Mutating a minibinder against a pseudouridine kinase domain protein

The target is a pseudouridine kinase domain protein from Enterobacteriaceae.

Target sequence: MREKDYVVIIGSANIDVAGYSHESLNYADSNPGKIKFTPGGVGRNIAQNLALLGNKAWLLSAVGSDFYGQSLLTQTNQSGVYVDKCLIVPGENTSSYLSLLDNTGEMLVAINDR

Starting minibinder: MKPKIILIKGLPTKEITERALKIYKKGKIIGIAKKIGDEYILVYNGNIKKFKTAEEFVEAIAKLPPKIAVVISNYPDEVRELLKEKGYEIEEL

Computed backbone of the complex, before any changes:
Amino acid sequence: MREKDYVVIIGSANIDVAGYSHESLNYADSNPGKIKFTPGGVGRNIAQNLALLGNKAWLLSAVGSDFYGQSLLTQTNQSGVYVDKCLIVPGENTSSYLSLLDNTGEMLVAINDR
Amino acid sequence: MKPKIILIKGLPTKEITERALKIYKKGKIIGIAKKIGDEYILVYNGNIKKFKTAEEFVEAIAKLPPKIAVVISNYPDEVRELLKEKGYEIEEL
Repeated sequence: MREKDYVVIIGSANIDVAGYSHESLNYADSNPGKIKFTPGGVGRNIAQNLALLGNKAWLLSAVGSDFYGQSLLTQTNQSGVYVDKCLIVPGENTSSYLSLLDNTGEMLVAINDR
Repeated sequence: MKPKIILIKGLPTKEITERALKIYKKGKIIGIAKKIGDEYILVYNGNIKKFKTAEEFVEAIAKLPPKIAVVISNYPDEVRELLKEKGYEIEEL
């Protein structure tokens, strides 16, 4: 692979958190279920797809200095994306999207944290 | 308004990342374009398209929605000149 054959992706990196109930939801109560954490963000996803197709790809993004920021960069790098030019923003939380789904898979509510 | 074009010729740095992120609004669709070997690659909306000439490549960029930004890396000068001829706003990082 030549160093000249690379792509640069500028875009978002965020963590998607989905919770779903095993049973019908009881509002204002604890509902047994599953919570799944998925790396996301349009920029990160494009970079990952290009790397999996055999391209040398740099992601230019920003993550927080929290646990999710470190995890996002590590997992993205494991897919072959170069993340060493991403910014780690001190004192900031990584962008996240929290969704709550019922037992049929319908999204009831979501919170978008930038 | 036409899409904004961001050109990155060399290897990126964290300073380039900071500048690039200041240009973008969060949540906007980003088109990615580059040359690999004899082909130009455009990635948009989950699709990868390949072109043989700079003219075809720039024509494809012209069909993208006007409110996105397109990042072009590792580009030949003829692509830059064609984009200027079409009146795109270009930021060189």

All structures and binding outcomes here are computed, not measured.

Round 1 pairs I16V with T17V, which is expected to weaken the complex greatly. In the starting design, our reference, binder helix residue Ile16 only grazes target Leu60, while Thr17 rests against target Leu60 and Leu87 and hydrogen-bonds to the Lys85 backbone. The mutant cannot be placed reliably. Valine lacks threonine's hydroxyl, a possible cause, but the mutations aren't tested separately.

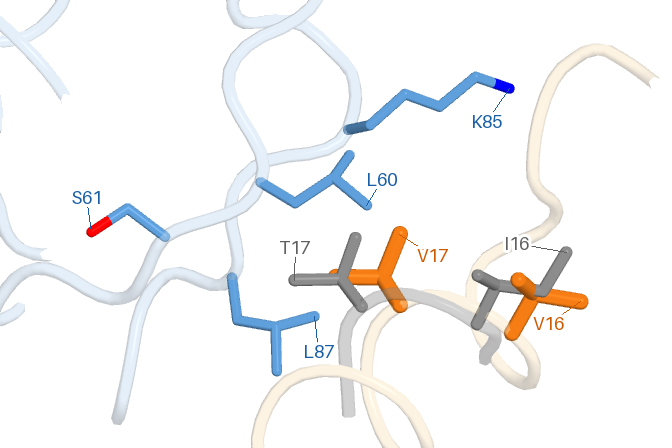
T17V and I16V near target Leu60, Lys85 and Leu87, with old side chains gray, new ones orange and target residues blue. The close-ups each come from a single predicted structure, whose polar contacts are dashed; the description keeps to bonds found in a majority of the models.

In round 2, the interface after A20V is plausibly as stable as before. In the same helix, valine keeps alanine's contact with target Ile10 and also reaches Leu60. Binder Ile48 picks up target Leu50, but binder Ile8 leaves target Val8 and binder Lys9 loses its backbone hydrogen bond to Tyr6. Gains and losses may cancel.

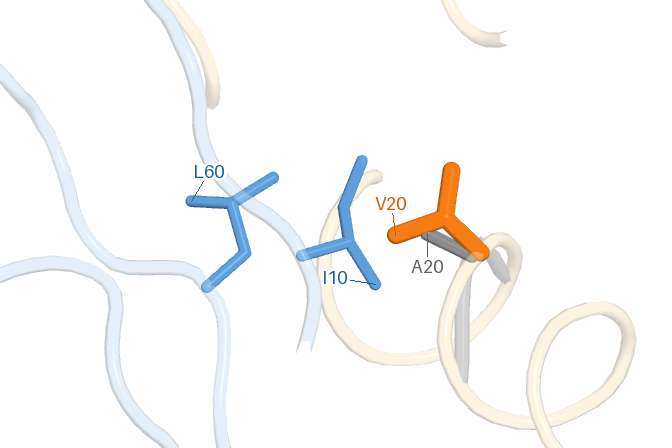
A20V with target Ile10 and Leu60.

Round 3 evaluates L21I with I30L, and predicted binding roughly matches the reference. Binder Leu21 touches target Ser61 and Ala62; isoleucine keeps only Ser61, while binder Tyr24 gains target Ser12. Strand position 30 has no lasting target contact either way. These conservative swaps seem tolerated.

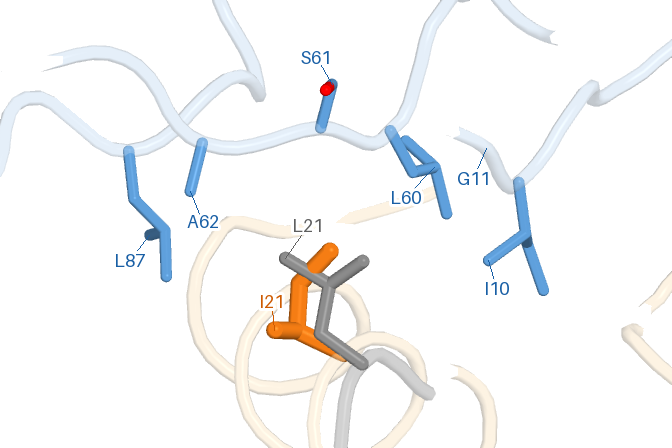
L21I with target Ser61, Ala62 and their neighbors.

Round 4, E18D plus A20L, is expected to weaken the complex severely. Binder Glu18 only brushes target Leu87, Ala20 sits against target Ile10, and the mutant has no dependable placement. Leucine may be too large where valine fits, or aspartate may destabilize the helix.

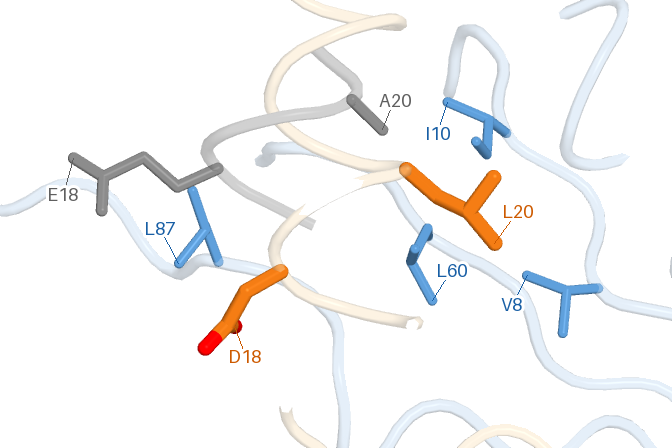
A20L and E18D near target Ile10, Leu60 and Leu87.

In round 5, the interface after L11P is plausibly more stable. Binder loop residue Leu11 touches target Tyr6 and Trp58; proline keeps just Trp58. Binder Ala33 gains target Val7, while Ile32 loses target Ile9 and Lys34 loses its hold on target Tyr6. Contacts alone don't explain the gain, but proline may stiffen the loop in a useful shape. This becomes the reference.

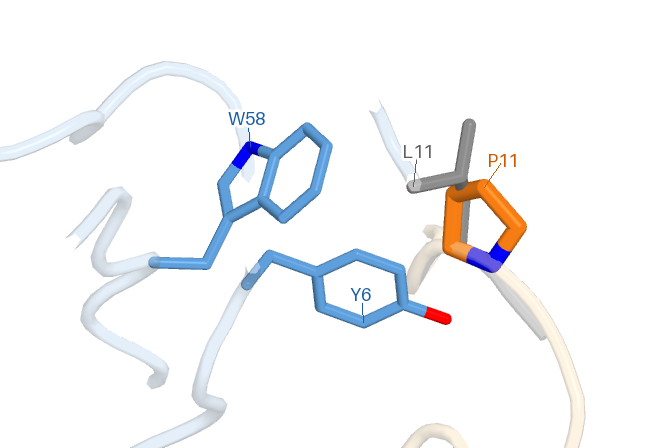
L11P with target Tyr6 and Trp58.

Round 6 evaluates I32L, predicted to bind about as strongly as the reference. Ile32, on the binder's second strand, now only skims target Val7 and Val8, and leucine skims just Val8. With so little contact, the branching probably matters little.

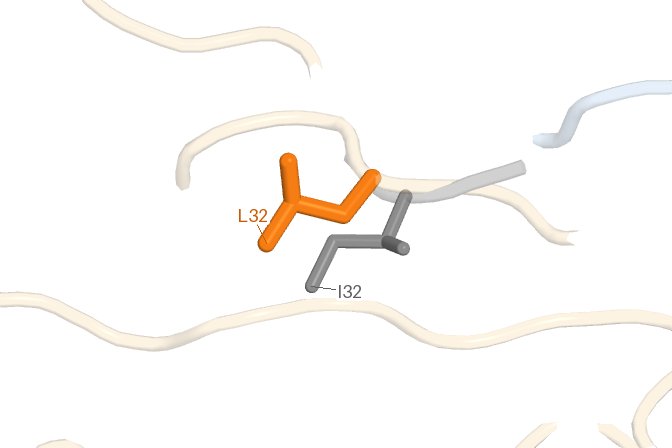
I32L, with no target residue close enough to draw.

Round 7 combines V71E and N74K, which should loosen the complex. Binder strand position 71 still meets target Ile10, but now puts a charge against that hydrophobic side chain. In the following loop, lysine keeps Asn74's hydrogen bond to the target Lys4 backbone, but loses Tyr6 and sets positive charge beside Lys4. Either change could be costly.

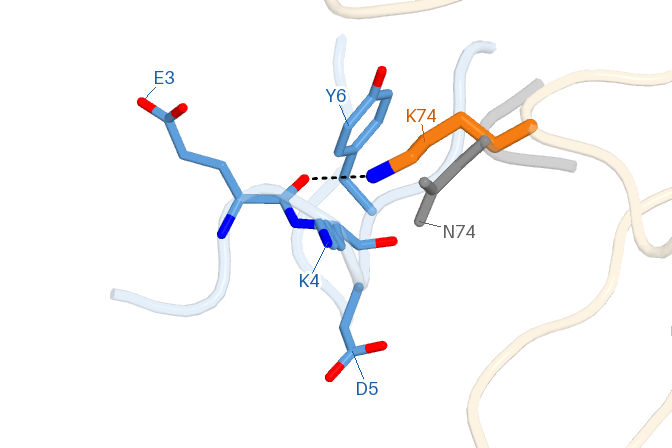
N74K with target Glu3, Lys4, Asp5 and Tyr6.

In round 8, the interface after P12L is plausibly far less stable. Binder loop residue Pro12 nestles among target Val8, Trp58, Leu60 and Lys85, and with leucine the model finds no convincing arrangement. Hydrophobicity alone seems insufficient; the site probably needs proline's compact ring or its backbone constraint.

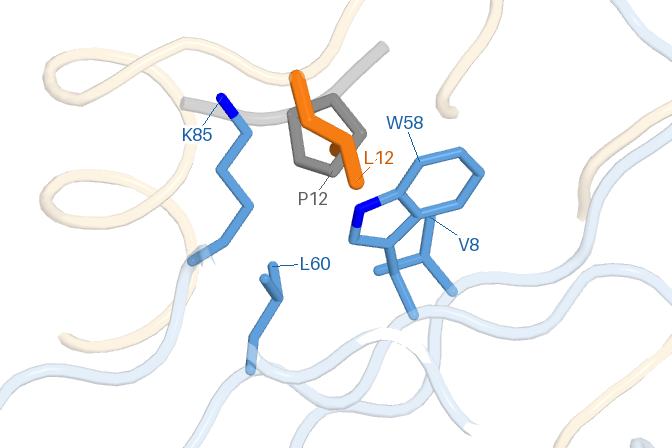
P12L with target Val8, Trp58, Leu60 and Lys85.

Round 9 evaluates L21K with I32V, and predicted binding is weaker than the reference. Binder Lys21 keeps target Ala62 but loses Ser61. Val32 reaches target Ile9, and binder Lys34 regains target Tyr6 and Val7. Charge at a position that tolerates isoleucine is a reasonable suspect, though I32V could contribute.

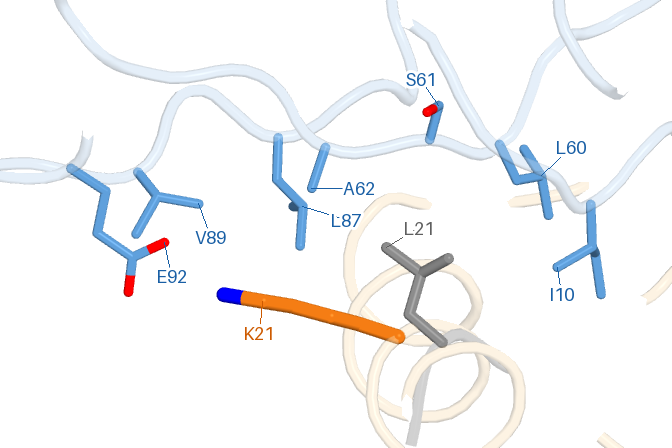
L21K with target Ser61, Ala62 and surrounding residues.

Round 10, I16F, is expected to weaken the complex. Phenylalanine leans properly on target Leu60, which isoleucine only grazes. Binder Ile32 and Lys34 regain target contacts too, but binder Ser73 loses both its contact with target Val8 and its hydrogen bond to that backbone. The ring may shift the binder at the expense of a more useful interaction.

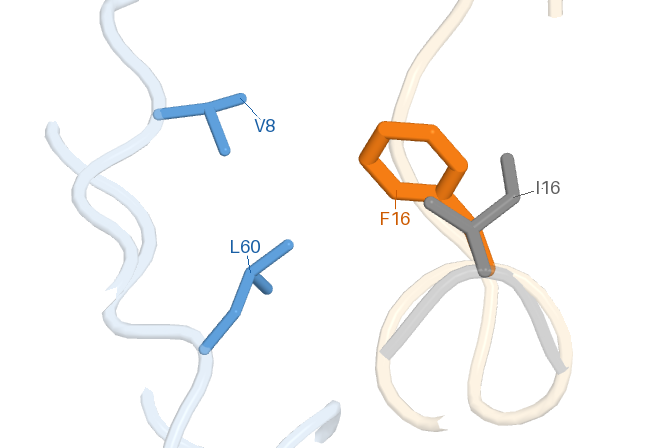
I16F with target Val8 and Leu60.

In round 11, the interface after K34H and I36K is plausibly much more stable. On the binder's second strand, Lys34 has no lasting contact in the reference, whereas histidine lies against target Val7. Ile36 merely touches target Asn55, whereas lysine hydrogen-bonds to it, a likely better match for an amide. Binder Ile32 gains target Ile9 and Ile46, Ala33 loses Val7, and binder Asn74 switches its hydrogen bond from the target Lys4 backbone to Asp5. The credit can't be divided, and both mutations enter the reference.

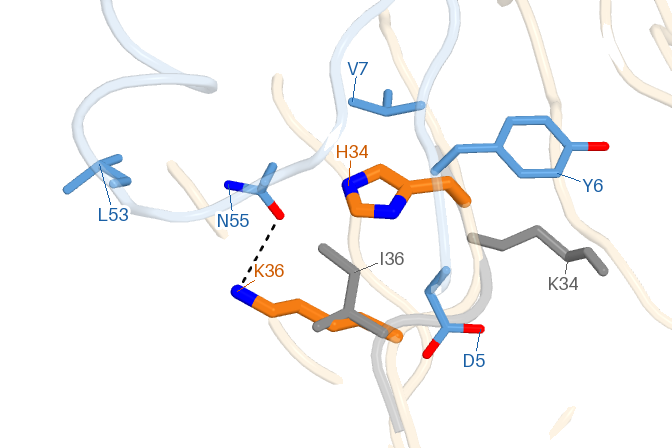
I36K and K34H with target Asp5, Val7 and Asn55.

Round 12 evaluates Y24K with V71P, and predicted binding is about level with the reference. Binder helix residue Tyr24 covers target Ile10 and Gly11; lysine keeps only Gly11. Binder Pro71 preserves valine's contact with target Ile10, so a small nonpolar residue may be enough there.

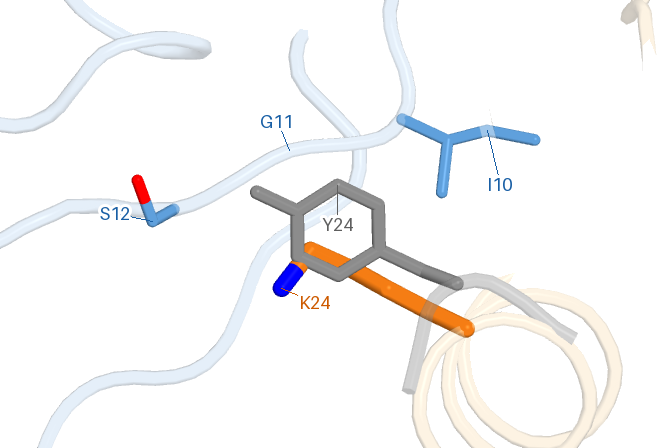
Y24K with target Ile10, Gly11 and Ser12.

Round 13, P11Y plus T17I, is expected to weaken the complex drastically. Binder Pro11 rests on target Trp58, and Thr17 links target Leu60, Leu87 and the Lys85 backbone. The mutant gets no trustworthy placement. As in round 1, the threonine hydroxyl is gone, but a bulky tyrosine replacing the loop proline could also be responsible.

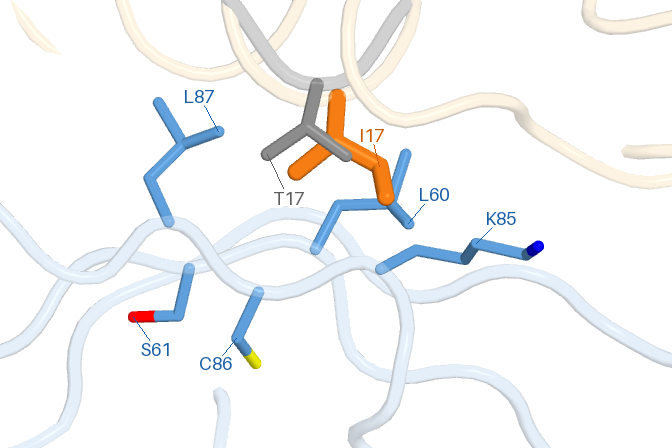
T17I laid onto the earlier design's pose, with target Leu60, Lys85 and Leu87.

In round 14, the interface after H34V and G37N is plausibly less stable. Binder Val34 still touches target Val7, and loop residue Asn37 keeps glycine's backbone hydrogen bond to target Asp5. However, binder Asn74 loses its own bond to Asp5. Either mutation might disturb the local geometry.

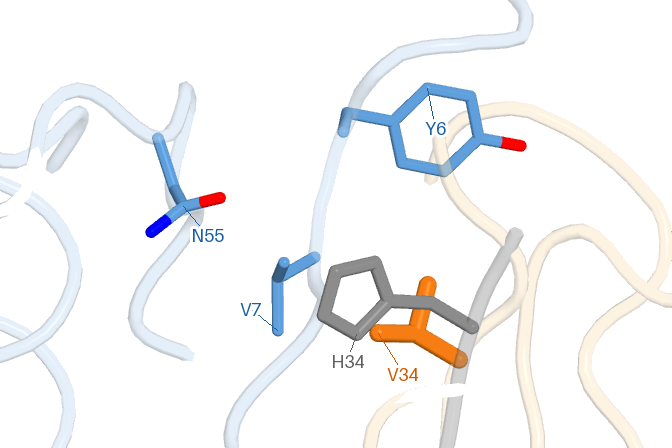
H34V with target Tyr6, Val7 and Asn55.

Round 15 evaluates V43A, with predicted binding much like the reference. Val43, on the binder's third strand, only brushes target Leu50, and alanine makes no lasting contact. That marginal touch appears dispensable.

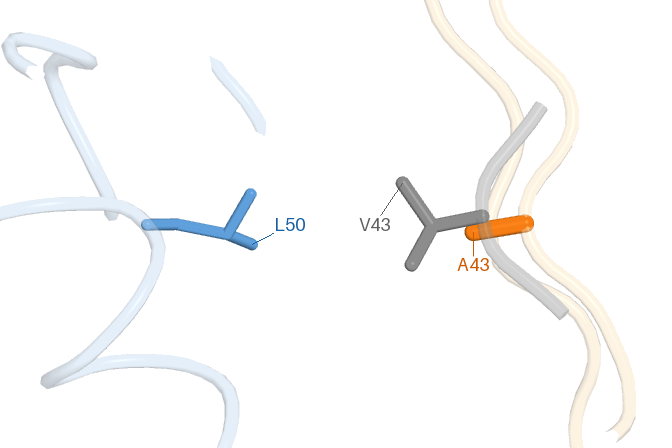
V43A with target Leu50.

Round 16 combines Y24K and V43A, which should leave the complex essentially unchanged. Binder Ala43 again lacks steady contact, while Lys24 this time stretches across target Ile10, Gly11 and Ser12. Since V43A alone is neutral, Y24K looks neutral too, perhaps because lysine's long hydrocarbon stem can substitute for the ring.

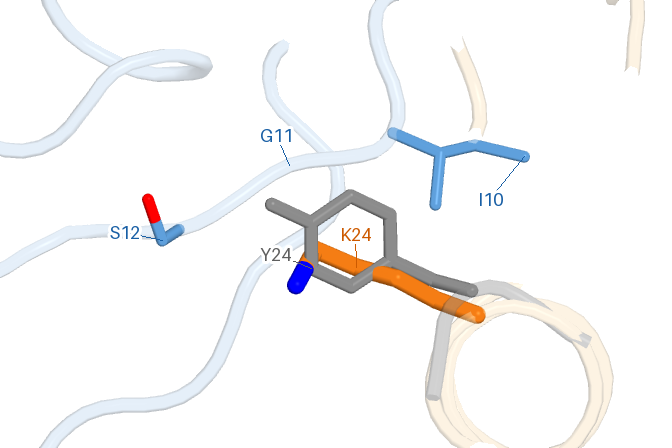
Y24K with target Ile10, Gly11 and Ser12.

In round 17, the interface after Y24T and S73Y is plausibly far less stable. Binder Thr24 hardly reaches target Ile10 and loses Gly11. Binder strand residue Ser73 hydrogen-bonds to the target Val8 backbone; tyrosine instead bonds to the Tyr6 and Val7 backbone and touches Tyr6 through Val8. Meanwhile binder Pro11, Ile32 and Gly37 lose target Trp58, Ile46 and Asp5, respectively. The large ring may wedge the partners out of alignment, though the shorter residue at 24 could also hurt.

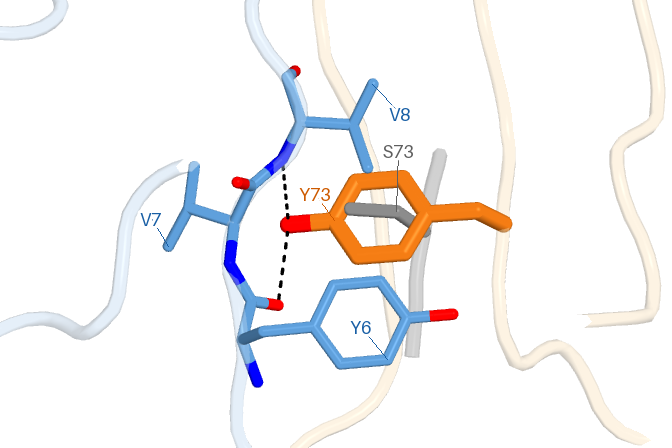
S73Y with target Tyr6, Val7 and Val8.

The best design overall comes from round 11 and carries L11P, K34H and I36K. It has a confidently modelled interface and is predicted to bind far better than the start.

Final minibinder: MKPKIILIKGPPTKEITERALKIYKKGKIIGIAHKKGDEYILVYNGNIKKFKTAEEFVEAIAKLPPKIAVVISNYPDEVRELLKEKGYEIEEL

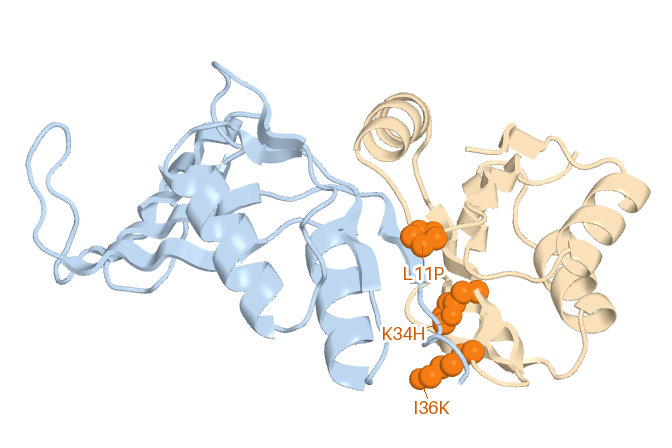
The final complex, with the target pale blue, the binder pale orange and side chains that differ from the start as orange spheres.

The predictions favor compact side chains over the target's hydrophobic strands. That means binder Pro11 at target Trp58, Pro12 among Val8, Trp58, Leu60 and Lys85, and probably Thr17, which combines packing against Leu60 and Leu87 with a hydrogen bond to the Lys85 backbone. Around target Ile10, they favor small nonpolar residues at binder positions 20 and 71 and a long side chain at 24, with leucine or isoleucine at 21 beside target Ser61.

Along the target's N-terminal stretch and nearby Asn55, they favor His34 at Val7 together with Lys36 bonding to Asn55, a small Ser73 bonding to the Val8 backbone, and Gly37 and Asn74 holding Asp5. Binder positions 30, 32 and 43 tolerate modest nonpolar swaps.

The predictions argue against leucine at binder position 12 and phenylalanine at 16. Less certainly, because these come only in pairs, they disfavor losing the hydroxyl at 17, bulk at 20 or 73, and charge at 21 or 71. Extra contacts are not expected to help if they displace the existing fit.